The binder covered a mostly helical patch of bacterial phosphoglycolate phosphatase, where several tyrosines and an isoleucine offered a packing surface bordered by polar and charged side chains.

Target sequence: MYDLAIFDMDGTIADTSLGIINSHRYAHKIMGRPVPSEEILYSVIGGPLLQTYTSRFGFSEPEARSAVAAYRDYYSNYGIHEASLYPGIEQTLKELFCNGVKLAMATLKKEEFSKIMLKKMGILNFFTVIYGMDKYDTRTKSQLIEMCMNTTGIPKDNSIMIGDSIHDLNGAKTCGISFLGVTYGFGFLPNQEYNIQLVSSAKEITRVVTDSNI

The starting design was a minibinder of 67 residues that met this patch with two helices and the loop between them.

Starting sequence: MKKLKTTIESDKKTFHREFDELIEELKKEHGGKDPYGDAALQKELFKFLIDFWKEKDKEKEEEKKKQ

A model of the two together, with the target as the first chain:
């Protein structure tokens, strides 16, 4: 049984792909660039936004910062509405909460947007802490996870990261905490071998977090 | 090619004005229903996105021919 469950947002709590992809399309058009294929746009979900624009979309750093600002212009006004909870998430959060599990969020999404969206979805109050990307785009996934543990006072041996991508797995490994992957999100492909625990629905999360025999 | 900051800000303002107007119009026509919560209305929002940028692409090509 774990005392702290740390969740990613995109691909774990909510299907945010429509808003993210539309924001990328908007940013490319504003910057006068060709829009990447839908396949490429899906493949970058969950990564740090500035690094995505420099390393995956090929922007210089100054142009990447302008593109990120355009992305956030669309996202703050429209993209935050273009999302929905995955089936079973609200019930899962309620079950964990009622079992005395502290809930936290570690997301590379801008922290402000995450809080607004969780409030609109009616699940903000389940979370003890929410940490997301800072104003200057300097936070890493492992830093966000560490912040969740520090604020709750729960040690790494009693903490678990729940996420849908390699970014979440690597963050958990860096922090030395347990990891649970979900396959219903964006990052774990069915045709690849992962040496990690995976579940295919939100309903299975409660069992893994609260069972002492797993 | 010279990047015109004034054109970028004008495109943003026009996009916001027209998209916000469409969202409000769809709400009024459907009894205050959230367009993002309805599949048919979301399709109307998506069609606007496609059409808006197609028109802006045409305008930019015509300005290049004048230069």
């Amino acid at each position: 049984m774990y005392d702290l469950a740390i969740f990613d947002m995109d691909g774990t709590i909510a299907d945010t792909s429509l808003g993210i992809i539309n924001s990328h399309r908007y940013a490319h058009k504003i910057m006068g660039r060709p829009v990447p294929s839908e396949e490429i746009l899906y493949s970058v979900i969950g990564g740090p936004l500035l690094q995505t624009y420099t390393s995956r979309f090929g922007f210089s750093e100054p142009e990447a910062r302008s593109a990120v600002a355009a992305y956030r212009d669309y996202y703050s006004n429209y993209g935050i509405h273009e999302a929905s909870l995955y089936p079973g998430i609200e019930q899962t959060l309620k079950e964990l909460f009622c079992n005395g599990v502290k809930l936290a969020m570690a997301t590379l999404k801008k922290e402000e947007f995450s809080k607004i969206m969780l409030k609109k979805m009616g699940i903000l109050n389940f979370f003890t802490v929410i940490y997301g990307m800072d104003k200057y785009d300097t936070r890493t996934k492992s830093q966000l996870i560490e912040m969740c543990m520090n604020t709750t006072g729960i040690p790494k041996d009693n903490s678990i990261m729940i996420g849908d991508s390699i970014h979440d797995l690597n963050g958990a490994k860096t922090c030395g905490i347990s990891f649970l992957g979900v396959t219903y999100g964006f990052g774990f492909l069915p045709n690849q071998e992962y040496n990690i625990q995976l579940v295919s629905s939100a309903k299975e999360i409660t069992r893994v977090v609260t069972d002492s025999n797993i | 090619m010279k990047k015109l900051k004034t054109t970028i800000e004008s495109d943003k303002k026009t996009f916001h004005r027209e998209f916000d107007e469409l969202i409000e119009e769809l709400k009024k026509e459907h009894g205050g229903k959230d367009p993002y919560g309805d599949a048919a209305l979301q399709k109307e929002l998506f069609k606007f996105l496609i059409d808006f940028w197609k028109e802006k692409d045409k305008e930019k090509e015509e300005e290049k021919k004048k230069q």

All structures and binding effects described here were predicted by computation, and none was measured in a laboratory.

On the binder's first helix, Ile8 and Lys12 rested against target Ile30, and Phe15 lay among target Tyr26, Tyr74 and Tyr78. Binder His16, Phe19, Asp20 and Ile23 gathered around that same Tyr78. From the loop, binder Tyr36 reached target His81 and Glu82. On the second helix, binder Leu49 met target Tyr74, Trp53 covered target Tyr26, Lys29 and Ile30, and Asp57 formed a salt bridge with target Lys29. Each variant carried one substitution in the binder and was compared with the baseline, meaning the best design up to that point.

Given phenylalanine in place of Asp20, the variant was expected to fall far short of the starting baseline in binding the target. The aspartate had made a hydrogen bond from the first helix to target Tyr78, and with phenylalanine the binder could not be placed reliably. Trading a small hydrogen-bond acceptor for a bulky ring probably cost a polar contact and may also have crowded the tyrosine.

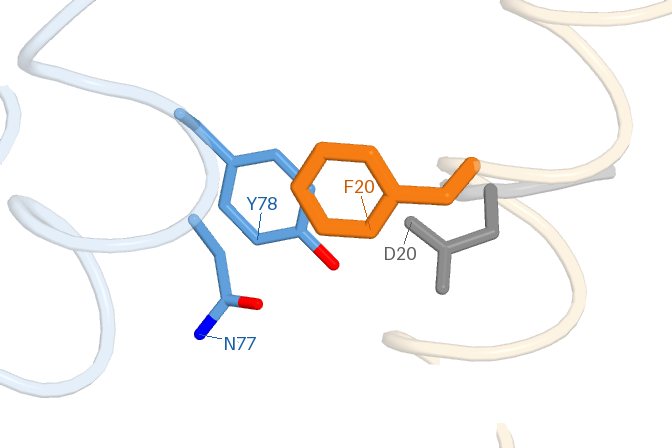
Phenylalanine (orange) in place of binder Asp20 (gray), with the variant laid onto the earlier design's pose beside target Asn77 and Tyr78 (blue). The close-ups each come from a single predicted structure, whose polar contacts are dashed; the text follows the consensus of the predictions, so the two can differ.

Bearing methionine in place of Phe19, the binder was predicted to bind the target more strongly. Both side chains lay against target Tyr78 from the first helix, so the flexible methionine may simply have fitted the space better than a rigid ring. Elsewhere, binder Phe46 came into contact with target Asn22 and Arg25. This variant became the baseline.

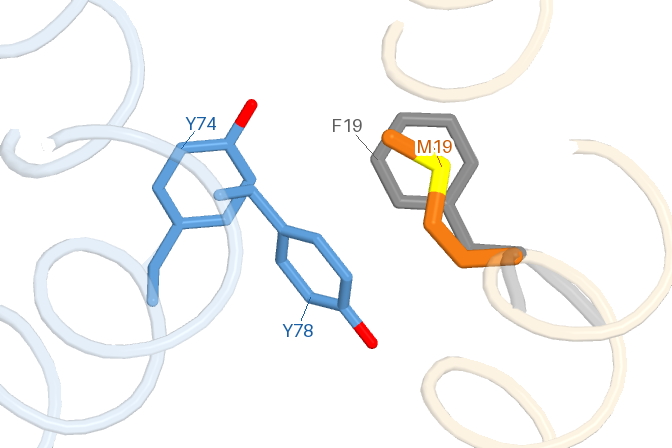
Methionine in place of binder Phe19, shown with target Tyr74 and Tyr78.

Asparagine in place of Phe46, when introduced into the baseline, shifted predicted binding favorably. On the second helix, the phenylalanine had pressed against target Asn22 and Arg25, whereas the asparagine only grazed target Leu18, Asn22 and Glu82. A large hydrophobic ring was perhaps a poor match for this rather polar area, despite its closer contact. Asn46 was carried forward along with Met19.

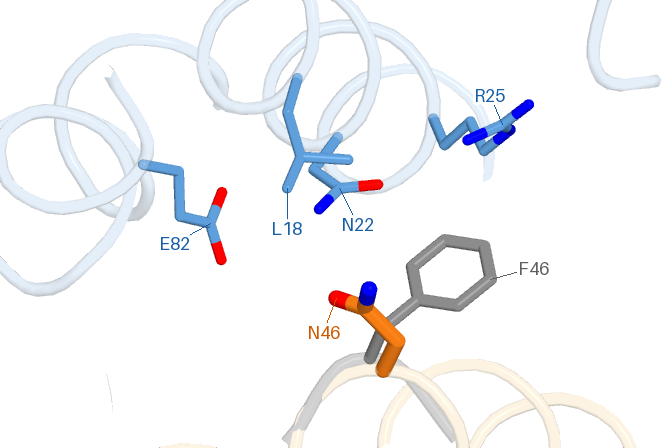
Asparagine in place of binder Phe46, shown with target Leu18, Asn22, Arg25 and Glu82.

Leucine in place of Tyr36 was examined next, and computed binding was greatly diminished by it. The loop tyrosine had rested on target His81 and Glu82. Leucine kept His81 but met target Tyr78 instead of Glu82, which binder Gln42 now touched. The tyrosine's flat ring and polar tip plausibly suited the histidine and glutamate better than a shorter, wholly nonpolar branch. Tyr36 was retained.

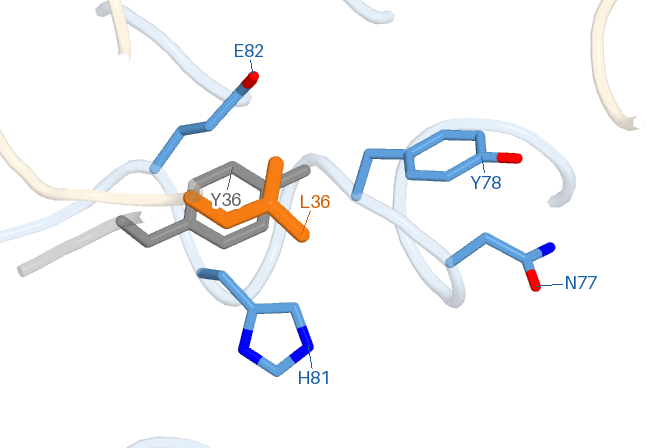
Leucine in place of binder Tyr36, shown with target Asn77, Tyr78, His81 and Glu82.

With valine in place of Asn46, the variant was expected to roughly equal the baseline in binding. Valine settled against target Leu18, which the asparagine had only brushed. Since a small polar residue and a small nonpolar one fared alike, the earlier gain here seemed to owe more to removing bulk than to adding polarity. The baseline kept Asn46.

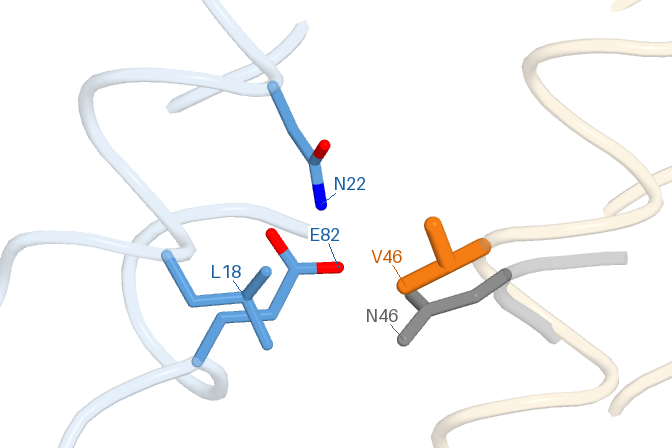
Valine in place of binder Asn46, shown with target Leu18, Asn22 and Glu82.

Carrying serine in place of His16, the binder was predicted to bind far less strongly. From the first helix, the histidine had hydrogen-bonded to target Asp73 and Tyr78 while leaning on both and on target Asn77. The serine variant gave no dependable model of the complex, possibly because so short a side chain could not reach these residues. His16 stayed.

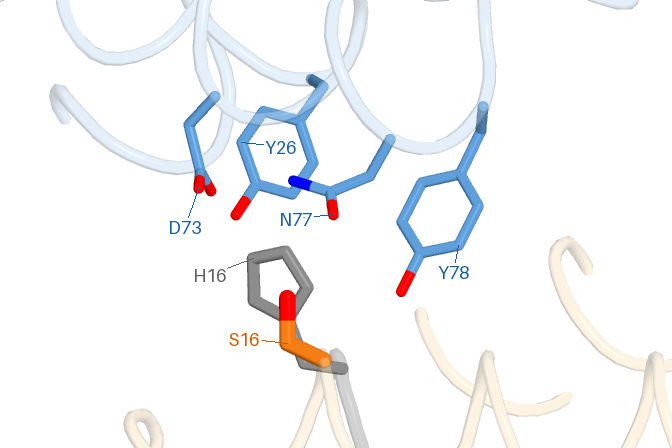
Serine in place of binder His16, overlaid on the earlier design's pose with target Tyr26, Asp73, Asn77 and Tyr78.

Asparagine in place of Asp11, when put into the baseline, shifted modelled binding unfavorably. Either residue made only glancing contact with target Ile30 from the first helix, but contacts changed elsewhere. Binder Asp34 lost a salt bridge to target Lys120, Leu49 left target Asn22, and Trp53 left target Ile30. Meanwhile, binder Ile8, Asn46 and Trp53 gained contact with target Met31, Leu18 and Arg25, respectively. The local contacts did not explain why removing this charge mattered, and the substitution was dropped.

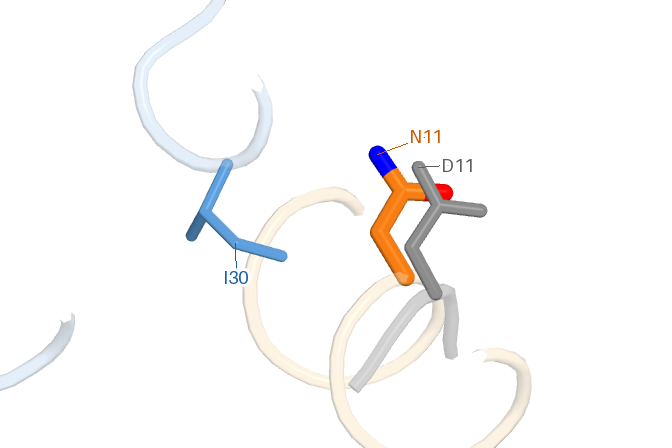
Asparagine in place of binder Asp11, shown with target Ile30.

When lysine in place of Met19 was examined, predicted binding fell sharply. Methionine had lain against target Tyr78, and the lysine variant had no well-defined position on the target. Both side chains are long and flexible, so the likely difficulty was lysine's charge, which is costly to shield from water at a packed site. Met19 remained.

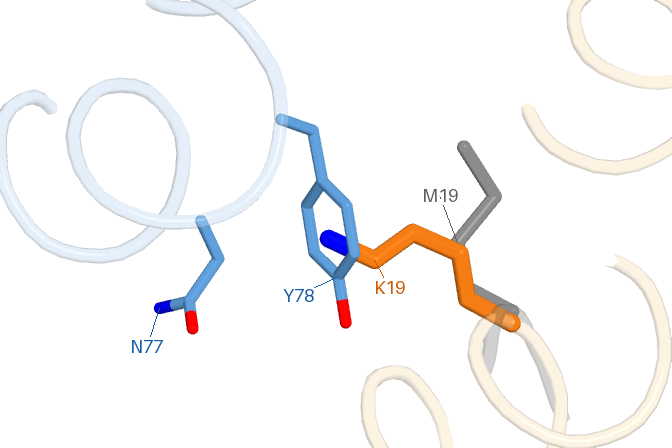
Lysine in place of binder Met19, overlaid on the earlier design's pose with target Asn77 and Tyr78.

Given lysine in place of His16, the variant was expected to bind about as well as the baseline. Lysine only skimmed target Asn77 and Tyr78 and lacked the histidine's hydrogen bonds, so those bonds appeared dispensable. Set beside the serine result, this suggested a need for a polar side chain of some length. A positive charge near target Asp73 might also have compensated, although no salt bridge was seen. The baseline kept His16.

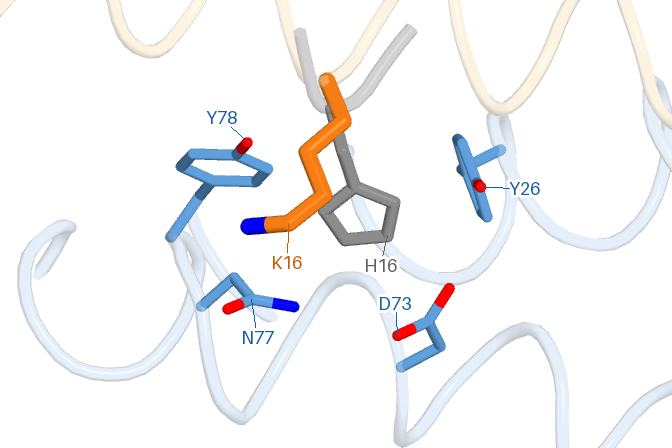
Lysine in place of binder His16, shown with target Tyr26, Asp73, Asn77 and Tyr78.

Bearing valine in place of Lys12, the binder was computed to bind much less strongly. Both residues rested on target Ile30, so the contacts left the loss unexplained. Valine branches close to the backbone and may have suited the first helix poorly, and it also lacks lysine's reach and charge. Lys12 was retained.

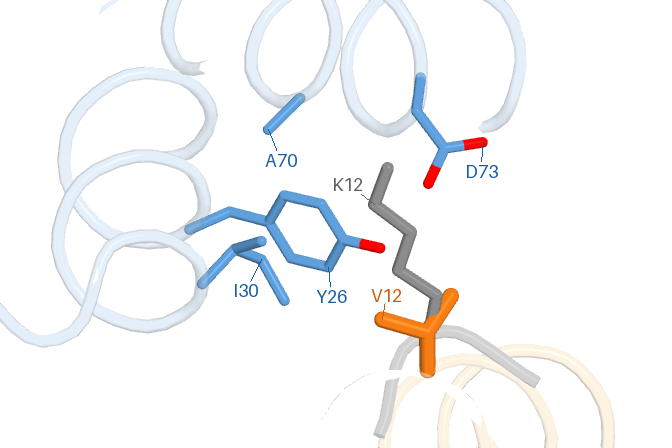
Valine in place of binder Lys12, shown with target Tyr26, Ile30, Ala70 and Asp73.

Leucine in place of Phe15, once set into the baseline, caused a large unfavorable shift in predicted binding. The phenylalanine had nestled among target Tyr26, Tyr74 and Tyr78, and with leucine no trustworthy arrangement of the complex emerged. Hydrophobic character alone was apparently insufficient where a broad aromatic ring had been. Phe15 stayed.

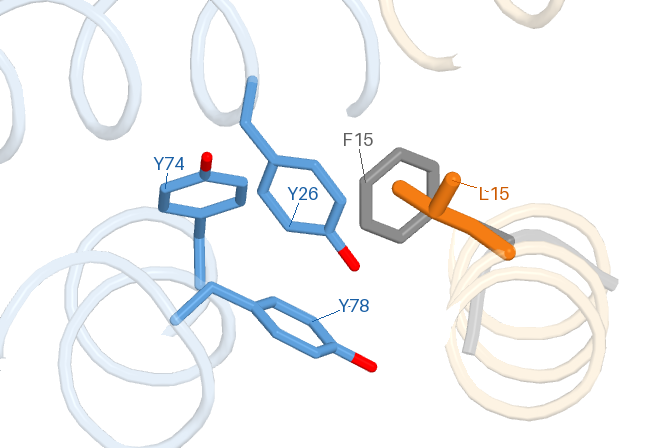
Leucine in place of binder Phe15, overlaid on the earlier design's pose with target Tyr26, Tyr74 and Tyr78.

Aspartate in place of Lys54 was then examined, and modelled binding was enhanced by it. The lysine, on the second helix, had made no lasting contact with the target. Aspartate formed a salt bridge with target Lys29, which was also the partner of binder Asp57. Reversing the charge probably turned a mild repulsion into an attraction. Asp54 joined Met19 and Asn46 in the baseline.

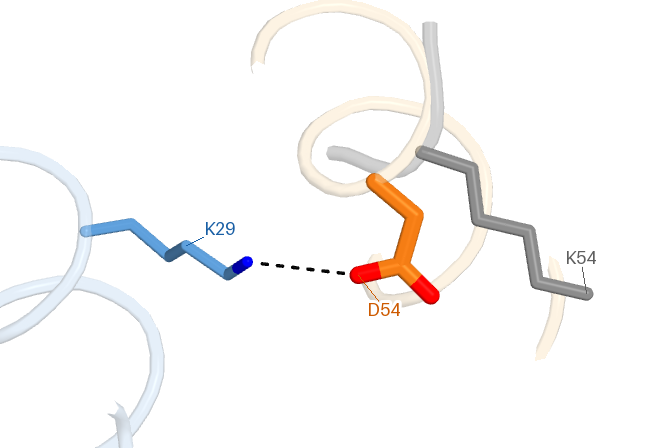
Aspartate in place of binder Lys54, shown with target Lys29.

With arginine in place of Phe15, the variant was expected to fall far below the baseline in binding. The ring that had met target Tyr26, Tyr74 and Tyr78 was gone, and the binder's placement became uncertain. Arginine can stack on aromatic rings, yet like leucine it was no replacement here, which pointed to a preference for an uncharged ring. The substitution was set aside.

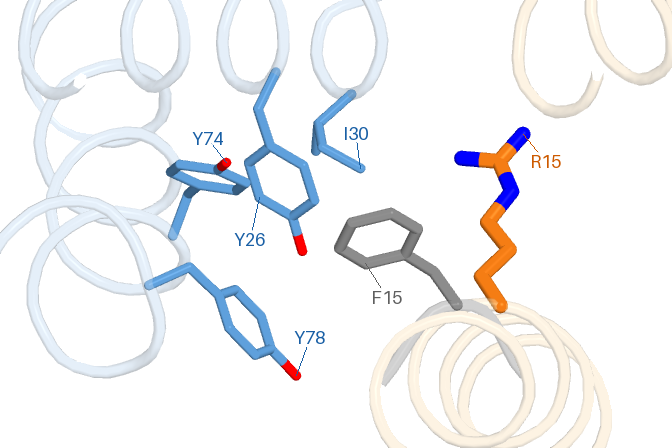
Arginine in place of binder Phe15, overlaid on the earlier design's pose with target Tyr26, Ile30, Tyr74 and Tyr78.

Carrying tryptophan in place of Met19, the binder was predicted to bind far more weakly. Tryptophan kept the contact with target Tyr78 and added target Tyr74. However, binder Asp20 lost its hydrogen bond and packing with Tyr78, and binder Ile23 also parted from that residue. The large ring seemed to gain its contact at its neighbors' expense, in keeping with methionine's advantage over phenylalanine. Met19 was kept.

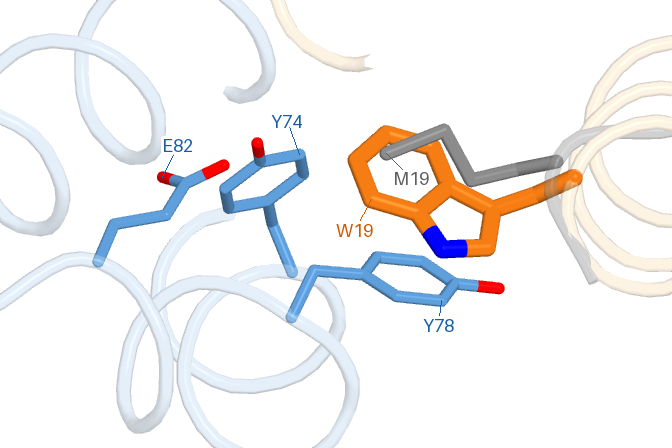
Tryptophan in place of binder Met19, shown with target Tyr74, Tyr78 and Glu82.

Valine in place of Ile8, when introduced into the baseline, left computed binding about where it was. Both residues touched target Ile30 from early in the first helix, so isoleucine's extra carbon appeared to add little. The baseline retained Ile8.

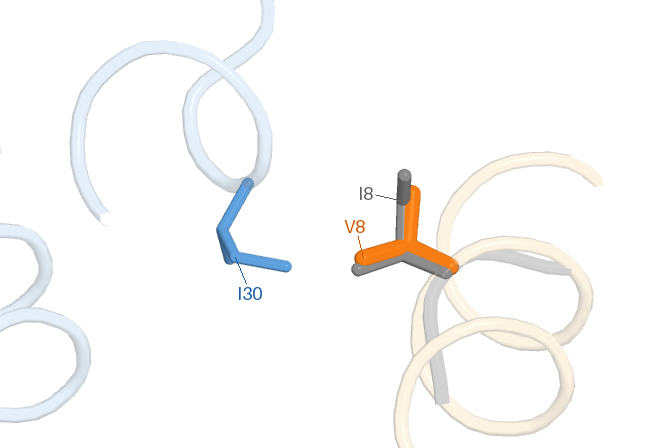
Valine in place of binder Ile8, shown with target Ile30.

The best design overall combined methionine in place of Phe19, asparagine in place of Phe46 and aspartate in place of Lys54. It was predicted to bind far better than the starting design, and its interface was modelled with confidence. In that model, binder Asn46 formed a hydrogen bond with target Asn22, Gln42 lay against target Leu18, and Asp34 paired with target Lys120.

Final sequence: MKKLKTTIESDKKTFHREMDELIEELKKEHGGKDPYGDAALQKELNKFLIDFWDEKDKEKEEEKKKQ

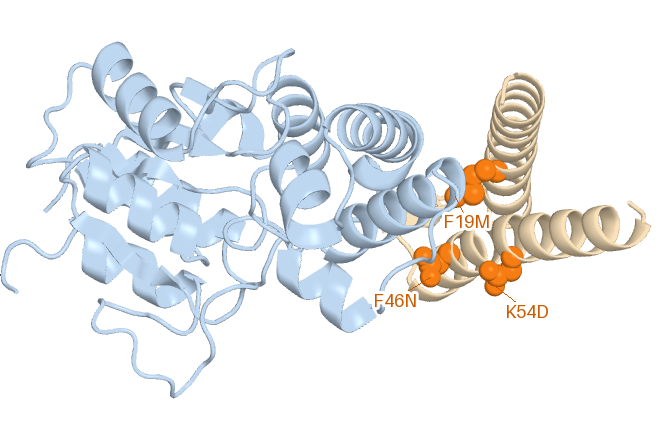
The whole final complex, with the target in pale blue, the binder in pale orange and the side chains that differ from the start as orange spheres.

Taken together, the predictions favored a binder whose first helix fitted closely around target Tyr78 and the nearby tyrosines. On the binder, that meant an aromatic ring at position 15, a long polar residue such as histidine or lysine at 16, a flexible hydrophobic residue at 19 and a small hydrogen-bond acceptor at 20. Around this core they favored lysine over valine at 12, aspartate over asparagine at 11, tyrosine over leucine at 36, a compact side chain at 46 and a negative charge at 54 facing target Lys29. Position 8 accepted either isoleucine or valine. Binder Ile23, Leu49, Trp53 and Asp57 also lined the interface, but their preferences went untested. The changes to avoid, by these predictions, were large rings at 19, 20 or 46, a positive charge at 15 or 19, and shorter side chains at 12, 15, 16 or 36.